Target, a bacterial haloacid dehalogenase: MQVVIFDFYGVIYNPLTSQPTAGLREFVELLNAQAVHCGVASSTQSSTIETFLQEHGLDSYFPVVIGSDKVTRIKPDPECYRAVAKAYTVQPADCIVIDDSLDAVAEAKQAGFETVFFGNDLDSFEKIATLLKL

Starting nanobody: QVQLQESGGGLVQPGGSLRLSCAASGSISSIFRVGWYRQAPGKQREQVATIFRNGVIIYADSVKGRFTISRDNAKNTVYLQMNSLKPEDTAVYYCNAFDFLGGGGYDDSWGQGTQVTVSS

Structure prediction before any mutation:
Amino acid sequence: MQVVIFDFYGVIYNPLTSQPTAGLREFVELLNAQAVHCGVASSTQSSTIETFLQEHGLDSYFPVVIGSDKVTRIKPDPECYRAVAKAYTVQPADCIVIDDSLDAVAEAKQAGFETVFFGNDLDSFEKIATLLKL
Amino acid sequence: QVQLQESGGGLVQPGGSLRLSCAASGSISSIFRVGWYRQAPGKQREQVATIFRNGVIIYADSVKGRFTISRDNAKNTVYLQMNSLKPEDTAVYYCNAFDFLGGGGYDDSWGQGTQVTVSS
Repeated sequence: MQVVIFDFYGVIYNPLTSQPTAGLREFVELLNAQAVHCGVASSTQSSTIETFLQEHGLDSYFPVVIGSDKVTRIKPDPECYRAVAKAYTVQPADCIVIDDSLDAVAEAKQAGFETVFFGNDLDSFEKIATLLKL
Repeated sequence: QVQLQESGGGLVQPGGSLRLSCAASGSISSIFRVGWYRQAPGKQREQVATIFRNGVIIYADSVKGRFTISRDNAKNTVYLQMNSLKPEDTAVYYCNAFDFLGGGGYDDSWGQGTQVTVSS
């Protein structure tokens, strides 16, 4: 595992609170401590995501932000995930996608990414950290 | 699209040092990422050191603590200081600049490479 690719809305961004999802900062700190890199792949504009990350002191963890403005096809098309992988010069198989859309997760898996559906049994970053043995 | 020219390669003994330079034909300060890759004979090209636009730096595990990437935005130049060189560092070293153009397009610029040979 070299790169973790995060969805924005409903994964990084909690729409109920307009804050980062609980446990996100601790999770990305664990990834950083293990030299695992982080990126964002979203159908939201890159500048919106970057502004949010900066406002919450998270921008140093996410040098790669691929929003709708950096792709020709939005989710569930896997283009945005491939763009993150390309920006890190890694293969899809070196990445884990965390997304709360079943269609997006299915398409990412078909494109060769490892995937985690954010929801159901894995609805917190603490549970995902346990799954990934962080 | 930026043009890149590497220099500073050569033959060096194990334990020695070299400093590579990559001169860019235009501004590098806003480019999404700039960095160094290398390719040894019979091996795939691998990332050595990268600087992202937001200042994040990534090193390959094999060079951490020995190599240092830096840039001089005023001179449009990227550097790689290579210390404690080992025979396994022998490769052609390439400078790379990668930028997004928007709407799914990107620029991926490579220099022609500079040879580094570590041999007694």

The site on the target centred on a hydrophobic patch of Pro63, Val64, Ile66, Ala87 and Tyr88, bordered by polar residues including Asp59, Asp69, Lys70, Lys86 and Thr89. The nanobody covered it with all three CDRs and framework Tyr37. Numbering is sequential along each chain and follows no antibody scheme. The structures and binding outcomes here were all predicted by computer, not measured.

## Step 1: R53K/D107E

Predicted affinity rose with R53K/D107E, and the pair was carried forward. In CDR2, Arg53 had grazed target Glu50, whereas Lys53 had no lasting partner. Neither residue at CDR3 position 107 engaged the target. Binder Phe98 gained contact with target Ala87, but these contacts offered no clear explanation.

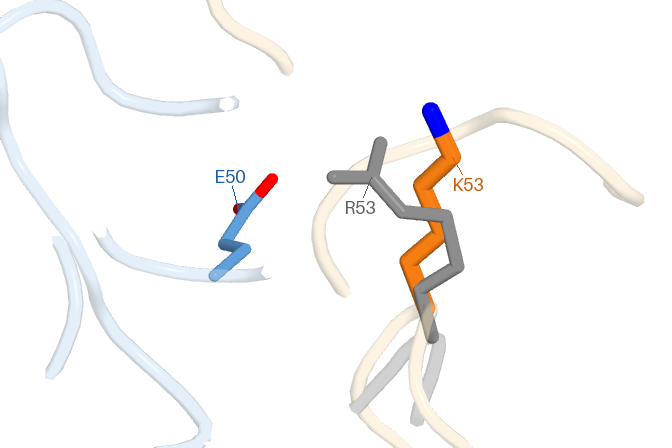
R53K near target Glu50, with the old side chain in gray, the new one in orange and target residues in blue. Throughout, dashed lines are the polar contacts of just the one model drawn; the discussion ignores those that don't recur across predictions.

## Step 2: F100W

F100W, in CDR3, was predicted to impair binding and was dropped. Phe100 had rested against target Ile66, Lys70 and Ala87. Tryptophan traded Ala87 for Ala83, and binder Phe98 also lost Ala87. The larger ring may have fitted this surface less well.

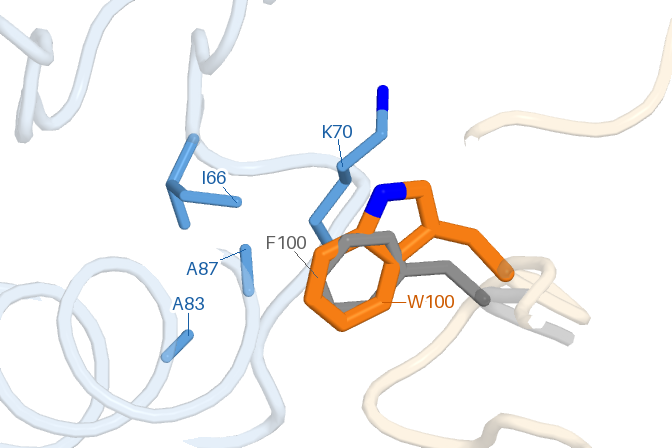
F100W with target Ile66, Lys70, Ala83 and Ala87.

## Step 3: F100Y/Y106D

With F100Y/Y106D, computed binding went down sharply, so the running best stood. Tyr100 hydrogen-bonded to the backbone of target Ala83, but both it and binder Phe32 lost contact with Ala87. Further along CDR3, Asp106 replaced tyrosine's hydrogen bond to target Lys86 with a salt bridge. The new polar interactions apparently did not make up for the lost packing, though this step could not divide the blame.

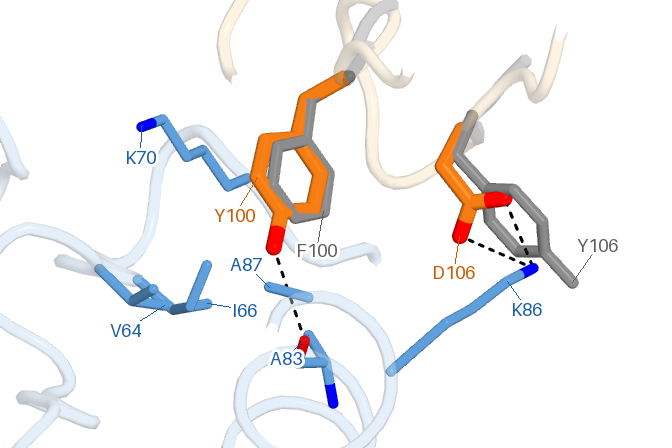
F100Y/Y106D with target Val64, Ile66, Lys70, Ala83, Lys86 and Ala87.

## Step 4: F52N

The predicted effect of F52N was strongly negative, and it was discarded. In CDR2, Phe52 had covered target Pro63, Val64 and Tyr88. The variant could not be placed reliably on the target, so its contacts were unknown. A small polar amide was probably a poor substitute for a ring over this hydrophobic patch.

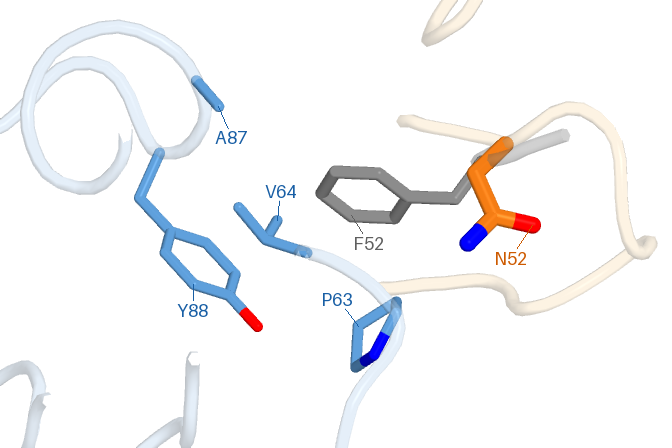
F52N laid onto the earlier design's pose, with target Pro63, Val64, Ala87 and Tyr88.

## Step 5: F100Y

F100Y alone lowered predicted affinity and was not kept. Tyrosine again retained target Ile66 and Lys70 and bonded to the Ala83 backbone while losing Ala87. Binder Phe98 lost Ala87 too, and binder Arg33 lost its hydrogen bond to Thr89. Accommodating the hydroxyl may have shifted the neighbouring residues. The fall was smaller than in step 3, suggesting that Y106D had added harm there.

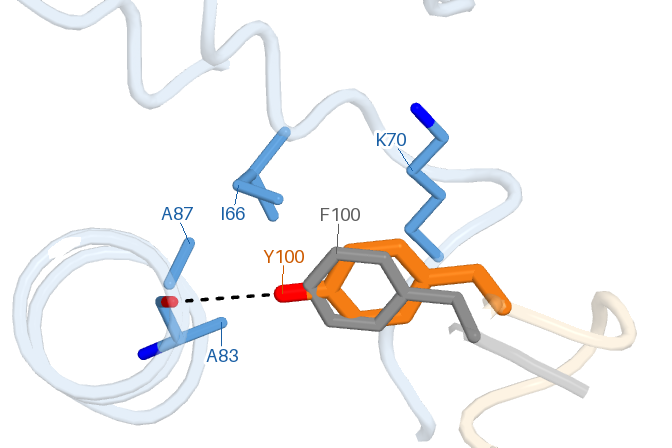
F100Y with target Ile66, Lys70, Ala83 and Ala87.

## Step 6: G104R

G104R was expected to hurt binding, so glycine stayed. This CDR3 position had lightly brushed target Lys70, Val71, Thr72 and Glu79. Arginine only skimmed Thr72 and formed no salt bridge with Glu79. Binder Phe32 gained target Lys70, but Phe100 lost Ala87, perhaps because the loop was less flexible without glycine.

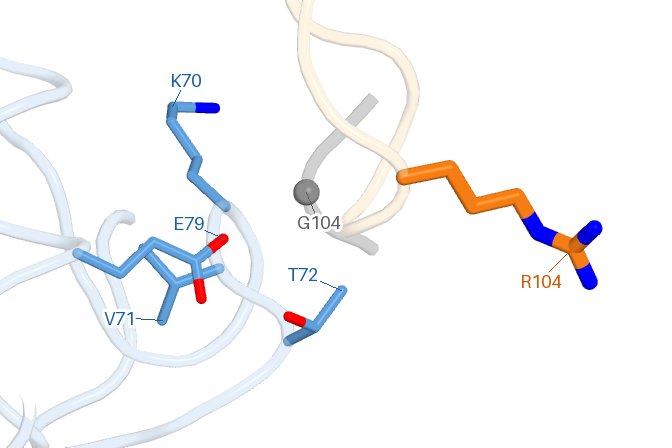
G104R with target Lys70, Val71, Thr72 and Glu79.

## Step 7: R33K

R33K left computed binding about level, and the running best kept its arginine. Lysine preserved this CDR1 position's hydrogen bonds to target Thr89 and the Ala87 backbone, and also leaned against Ala87. Elsewhere, binder Asn54, Ile58 and Phe100 lost their links to target Asp59, Tyr88 and Ala87, respectively. Either long, positively charged donor seemed able to serve here.

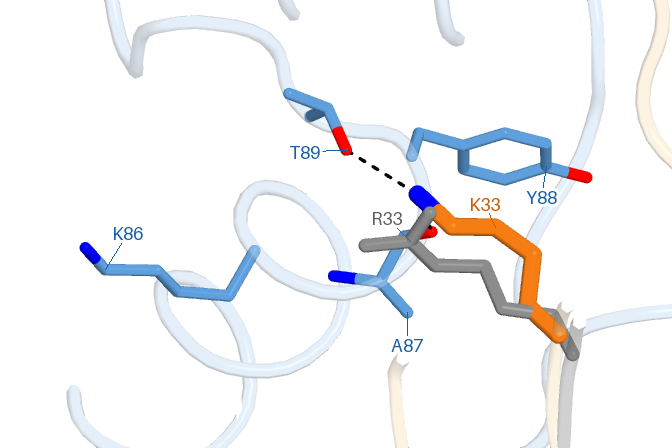
R33K with target Lys86, Ala87, Tyr88 and Thr89.

## Step 8: N54S

Predicted affinity fell with N54S, which was set aside. In CDR2, Asn54 had hydrogen-bonded to the backbone of target Asp59 and lain against Pro63. Serine, probably too short for both jobs, kept only a faint contact with Pro63. Binder Phe32 also lost target Ala87.

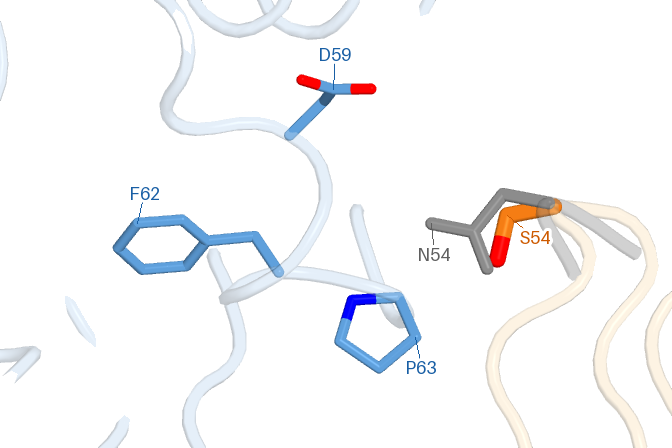
N54S with target Asp59, Phe62 and Pro63.

## Step 9: V56Q

V56Q was predicted to impair binding severely and went no further. Val56, in CDR2, had sat against target Ser60 and Pro63. No trustworthy bound arrangement emerged for the variant. A compact nonpolar side chain plausibly suited the proline ring better than a longer, polar one.

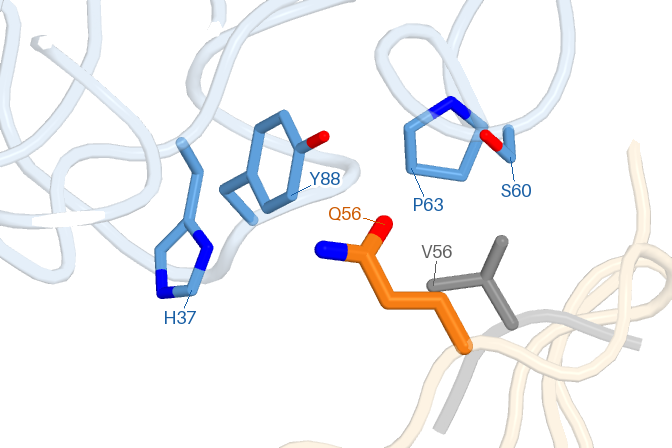
V56Q with target His37, Ser60, Pro63 and Tyr88.

## Step 10: F98L

Computed binding went up with F98L, which joined the running best. Leucine contacted target Lys86 and Ala87, as the CDR3 phenylalanine had. Binder Phe32 gained target Ile66 and Lys70, and binder Asp108 formed a salt bridge with Lys86 while Tyr106 lost its hydrogen bond to that lysine. A smaller side chain that remained hydrophobic may have let its neighbours settle closer.

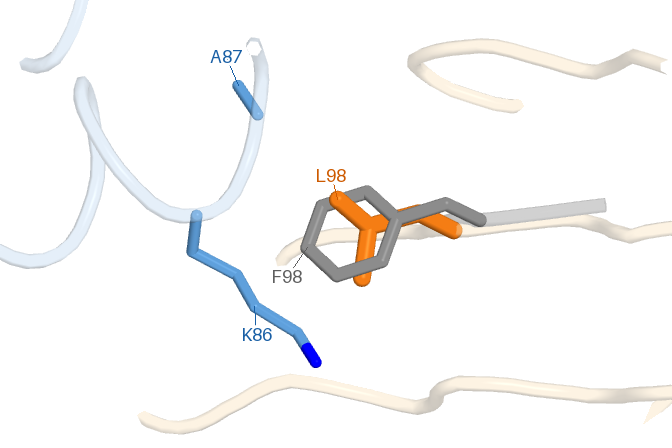
F98L with target Lys86 and Ala87.

## Step 11: L98Q/G105Y

L98Q/G105Y, both in CDR3, had a large negative predicted effect and was rejected. Gln98 scarcely reached target Lys86 and Ala87, and Tyr105 lost glycine's glancing contacts with Lys70, Thr72 and Glu79. Binder Phe32 came away from Ile66 and Lys70, and Phe100 from Ala87. Polarity at 98, bulk at 105 or both could have been responsible.

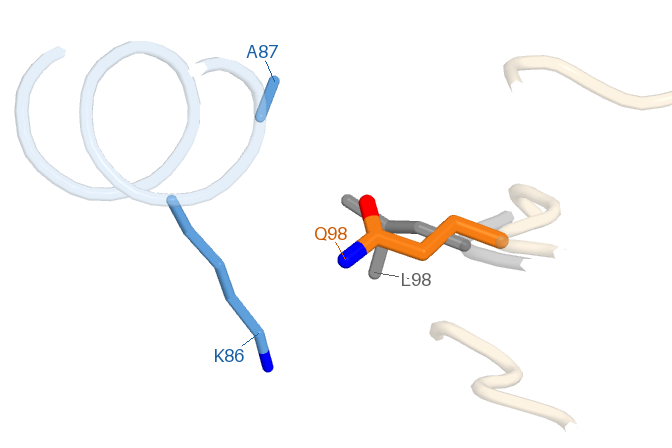
L98Q with target Lys86 and Ala87.

## Step 12: F100M/D108E

Predicted affinity dropped steeply with F100M/D108E, and neither mutation was retained. Met100 held target Ile66 and Ala87 but lost the ring's contacts with Lys70 and Ala83. Binder Phe32 and Leu98 lost packing as well. Since Glu108, also in CDR3, preserved the salt bridge to target Lys86, losing the ring seemed the likelier cause, although it was not tested alone.

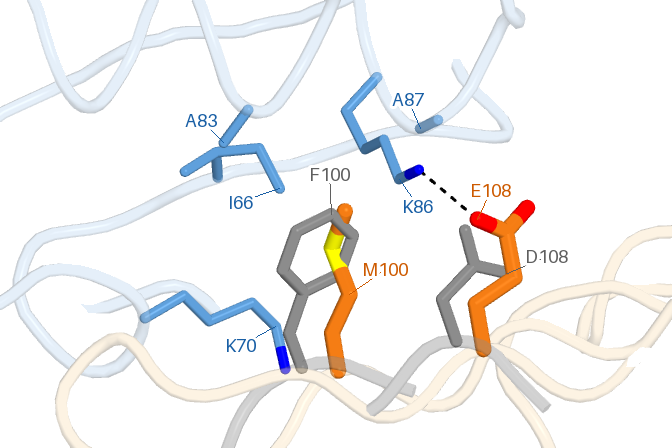
F100M/D108E with target Ile66, Lys70, Ala83, Lys86 and Ala87.

## Step 13: R33Y/L98K

R33Y/L98K was expected to hurt binding greatly, leaving the running best unchanged. Arg33 had bonded to target Ala87 and Thr89, while Leu98 had lain against Lys86 and Ala87. The variant gave no dependable complex to inspect. Tyrosine may have failed to replace arginine's bonds, and Lys98 may have been repelled by target Lys86.

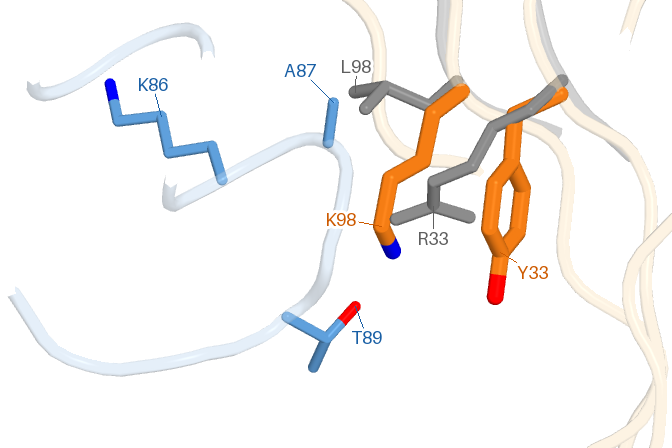
R33Y/L98K with target Lys86, Ala87 and Thr89.

## Step 14: V34I/G102D

V34I/G102D was predicted to improve binding and became the running best. In CDR3, Gly102 had only grazed target Asp69. Aspartate formed a salt bridge with Lys70, despite sitting near the like charge of Asp69, and binder Phe32 and Phe100 stopped packing against that lysine. The bridge may have outweighed these costs. CDR1 position 34 had no stable target contact before or after, but an indirect contribution remained possible.

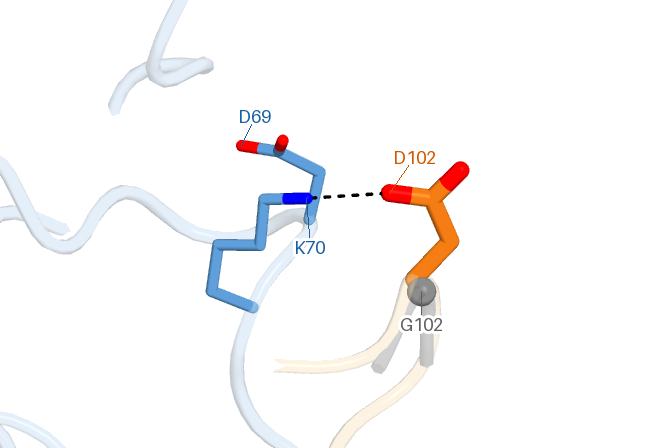
G102D with target Asp69 and Lys70.

## Step 15: F100L/L101R

F100L/L101R sent computed binding far down and was abandoned. Phe100 had covered target Ile66, Ala83 and Ala87, with its backbone hydrogen-bonded to Lys70. Leucine merely brushed Ile66 and Lys70, and binder Phe32 lost Ile66. Position 101 stayed at the fringe of target Asp69 and Lys70, so the contacts pointed more toward the missing ring, without clearing L101R.

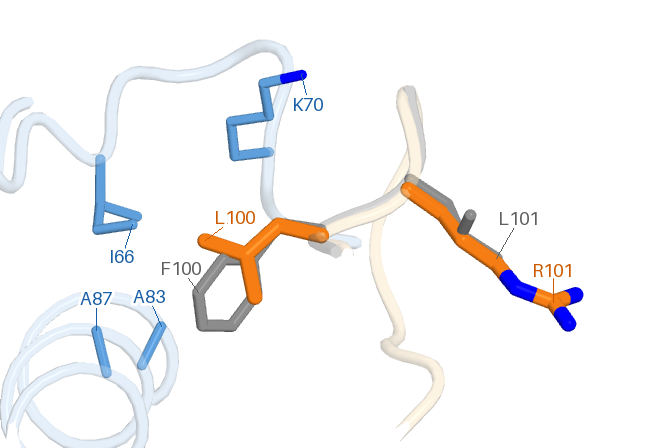
F100L/L101R with target Ile66, Lys70, Ala83 and Ala87.

## Step 16: R33P/I58D

For R33P/I58D, the predicted effect was heavily negative, and the pair was left out. Pro33 touched target Ala87 but could not replace arginine's hydrogen bonds to Thr89 and the backbone of Lys86 and Ala87. In CDR2, Asp58 exchanged packing against target His37 and Tyr88 for a hydrogen bond to His37.

Binder Phe32 lost Val64 and Ile66, Phe100 traded Ala83 for Lys70, and Lys53 paired with target Glu50 while nearing the like charge of Lys70. The interface appeared to have shifted broadly, and either mutation could have driven that.

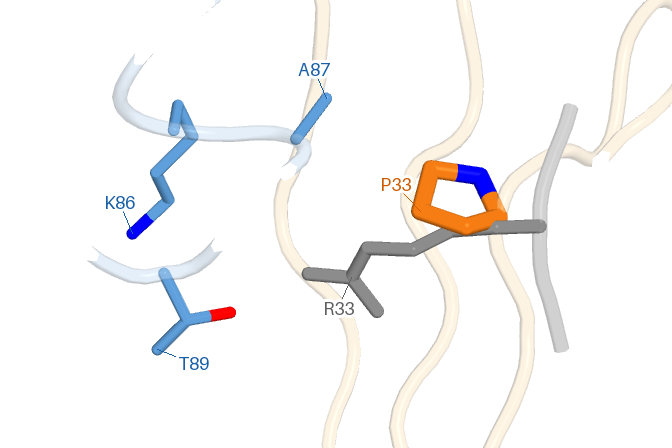
R33P with target Lys86, Ala87 and Thr89.

## What the predictions favored

The best design carried V34I/R53K/F98L/G102D/D107E. Its predicted binding was far better than the starting nanobody's, and its interface was modelled with confidence.

Final sequence: QVQLQESGGGLVQPGGSLRLSCAASGSISSIFRIGWYRQAPGKQREQVATIFKNGVIIYADSVKGRFTISRDNAKNTVYLQMNSLKPEDTAVYYCNALDFLDGGGYEDSWGQGTQVTVSS

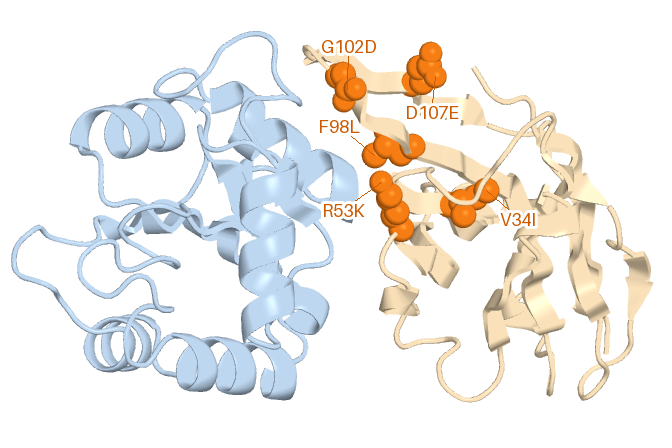
The final complex, with the target in pale blue, the binder in pale orange and side chains that differ from the start as orange spheres.

The predictions favored hydrophobic cover for the middle of the site: binder Phe52 and compact Val56 around target Pro63, Ile58 against His37 and Tyr88, and Phe32 over Val64 and Ile66. Phenylalanine at 100 beat tryptophan and tyrosine, and paired mutations that placed methionine or leucine there fared much worse. At 98, leucine was preferred to phenylalanine.

Around the rim, they favored polar side chains with enough reach: arginine or lysine at 33 for target Thr89 and the Ala87 backbone, and Asn54 for the Asp59 backbone. The best design also paired binder Asp102 and Asp108 with target Lys70 and Lys86, and kept Tyr106 against Lys86.

They disfavored polar replacements at 52 and 56, serine at 54 and arginine at 104. Polar residues at 58 and 98 also looked risky, though these were tried only in pairs. Variants that gained a hydrogen bond or salt bridge while losing packing on the central hydrophobic patch were consistently predicted to bind less well.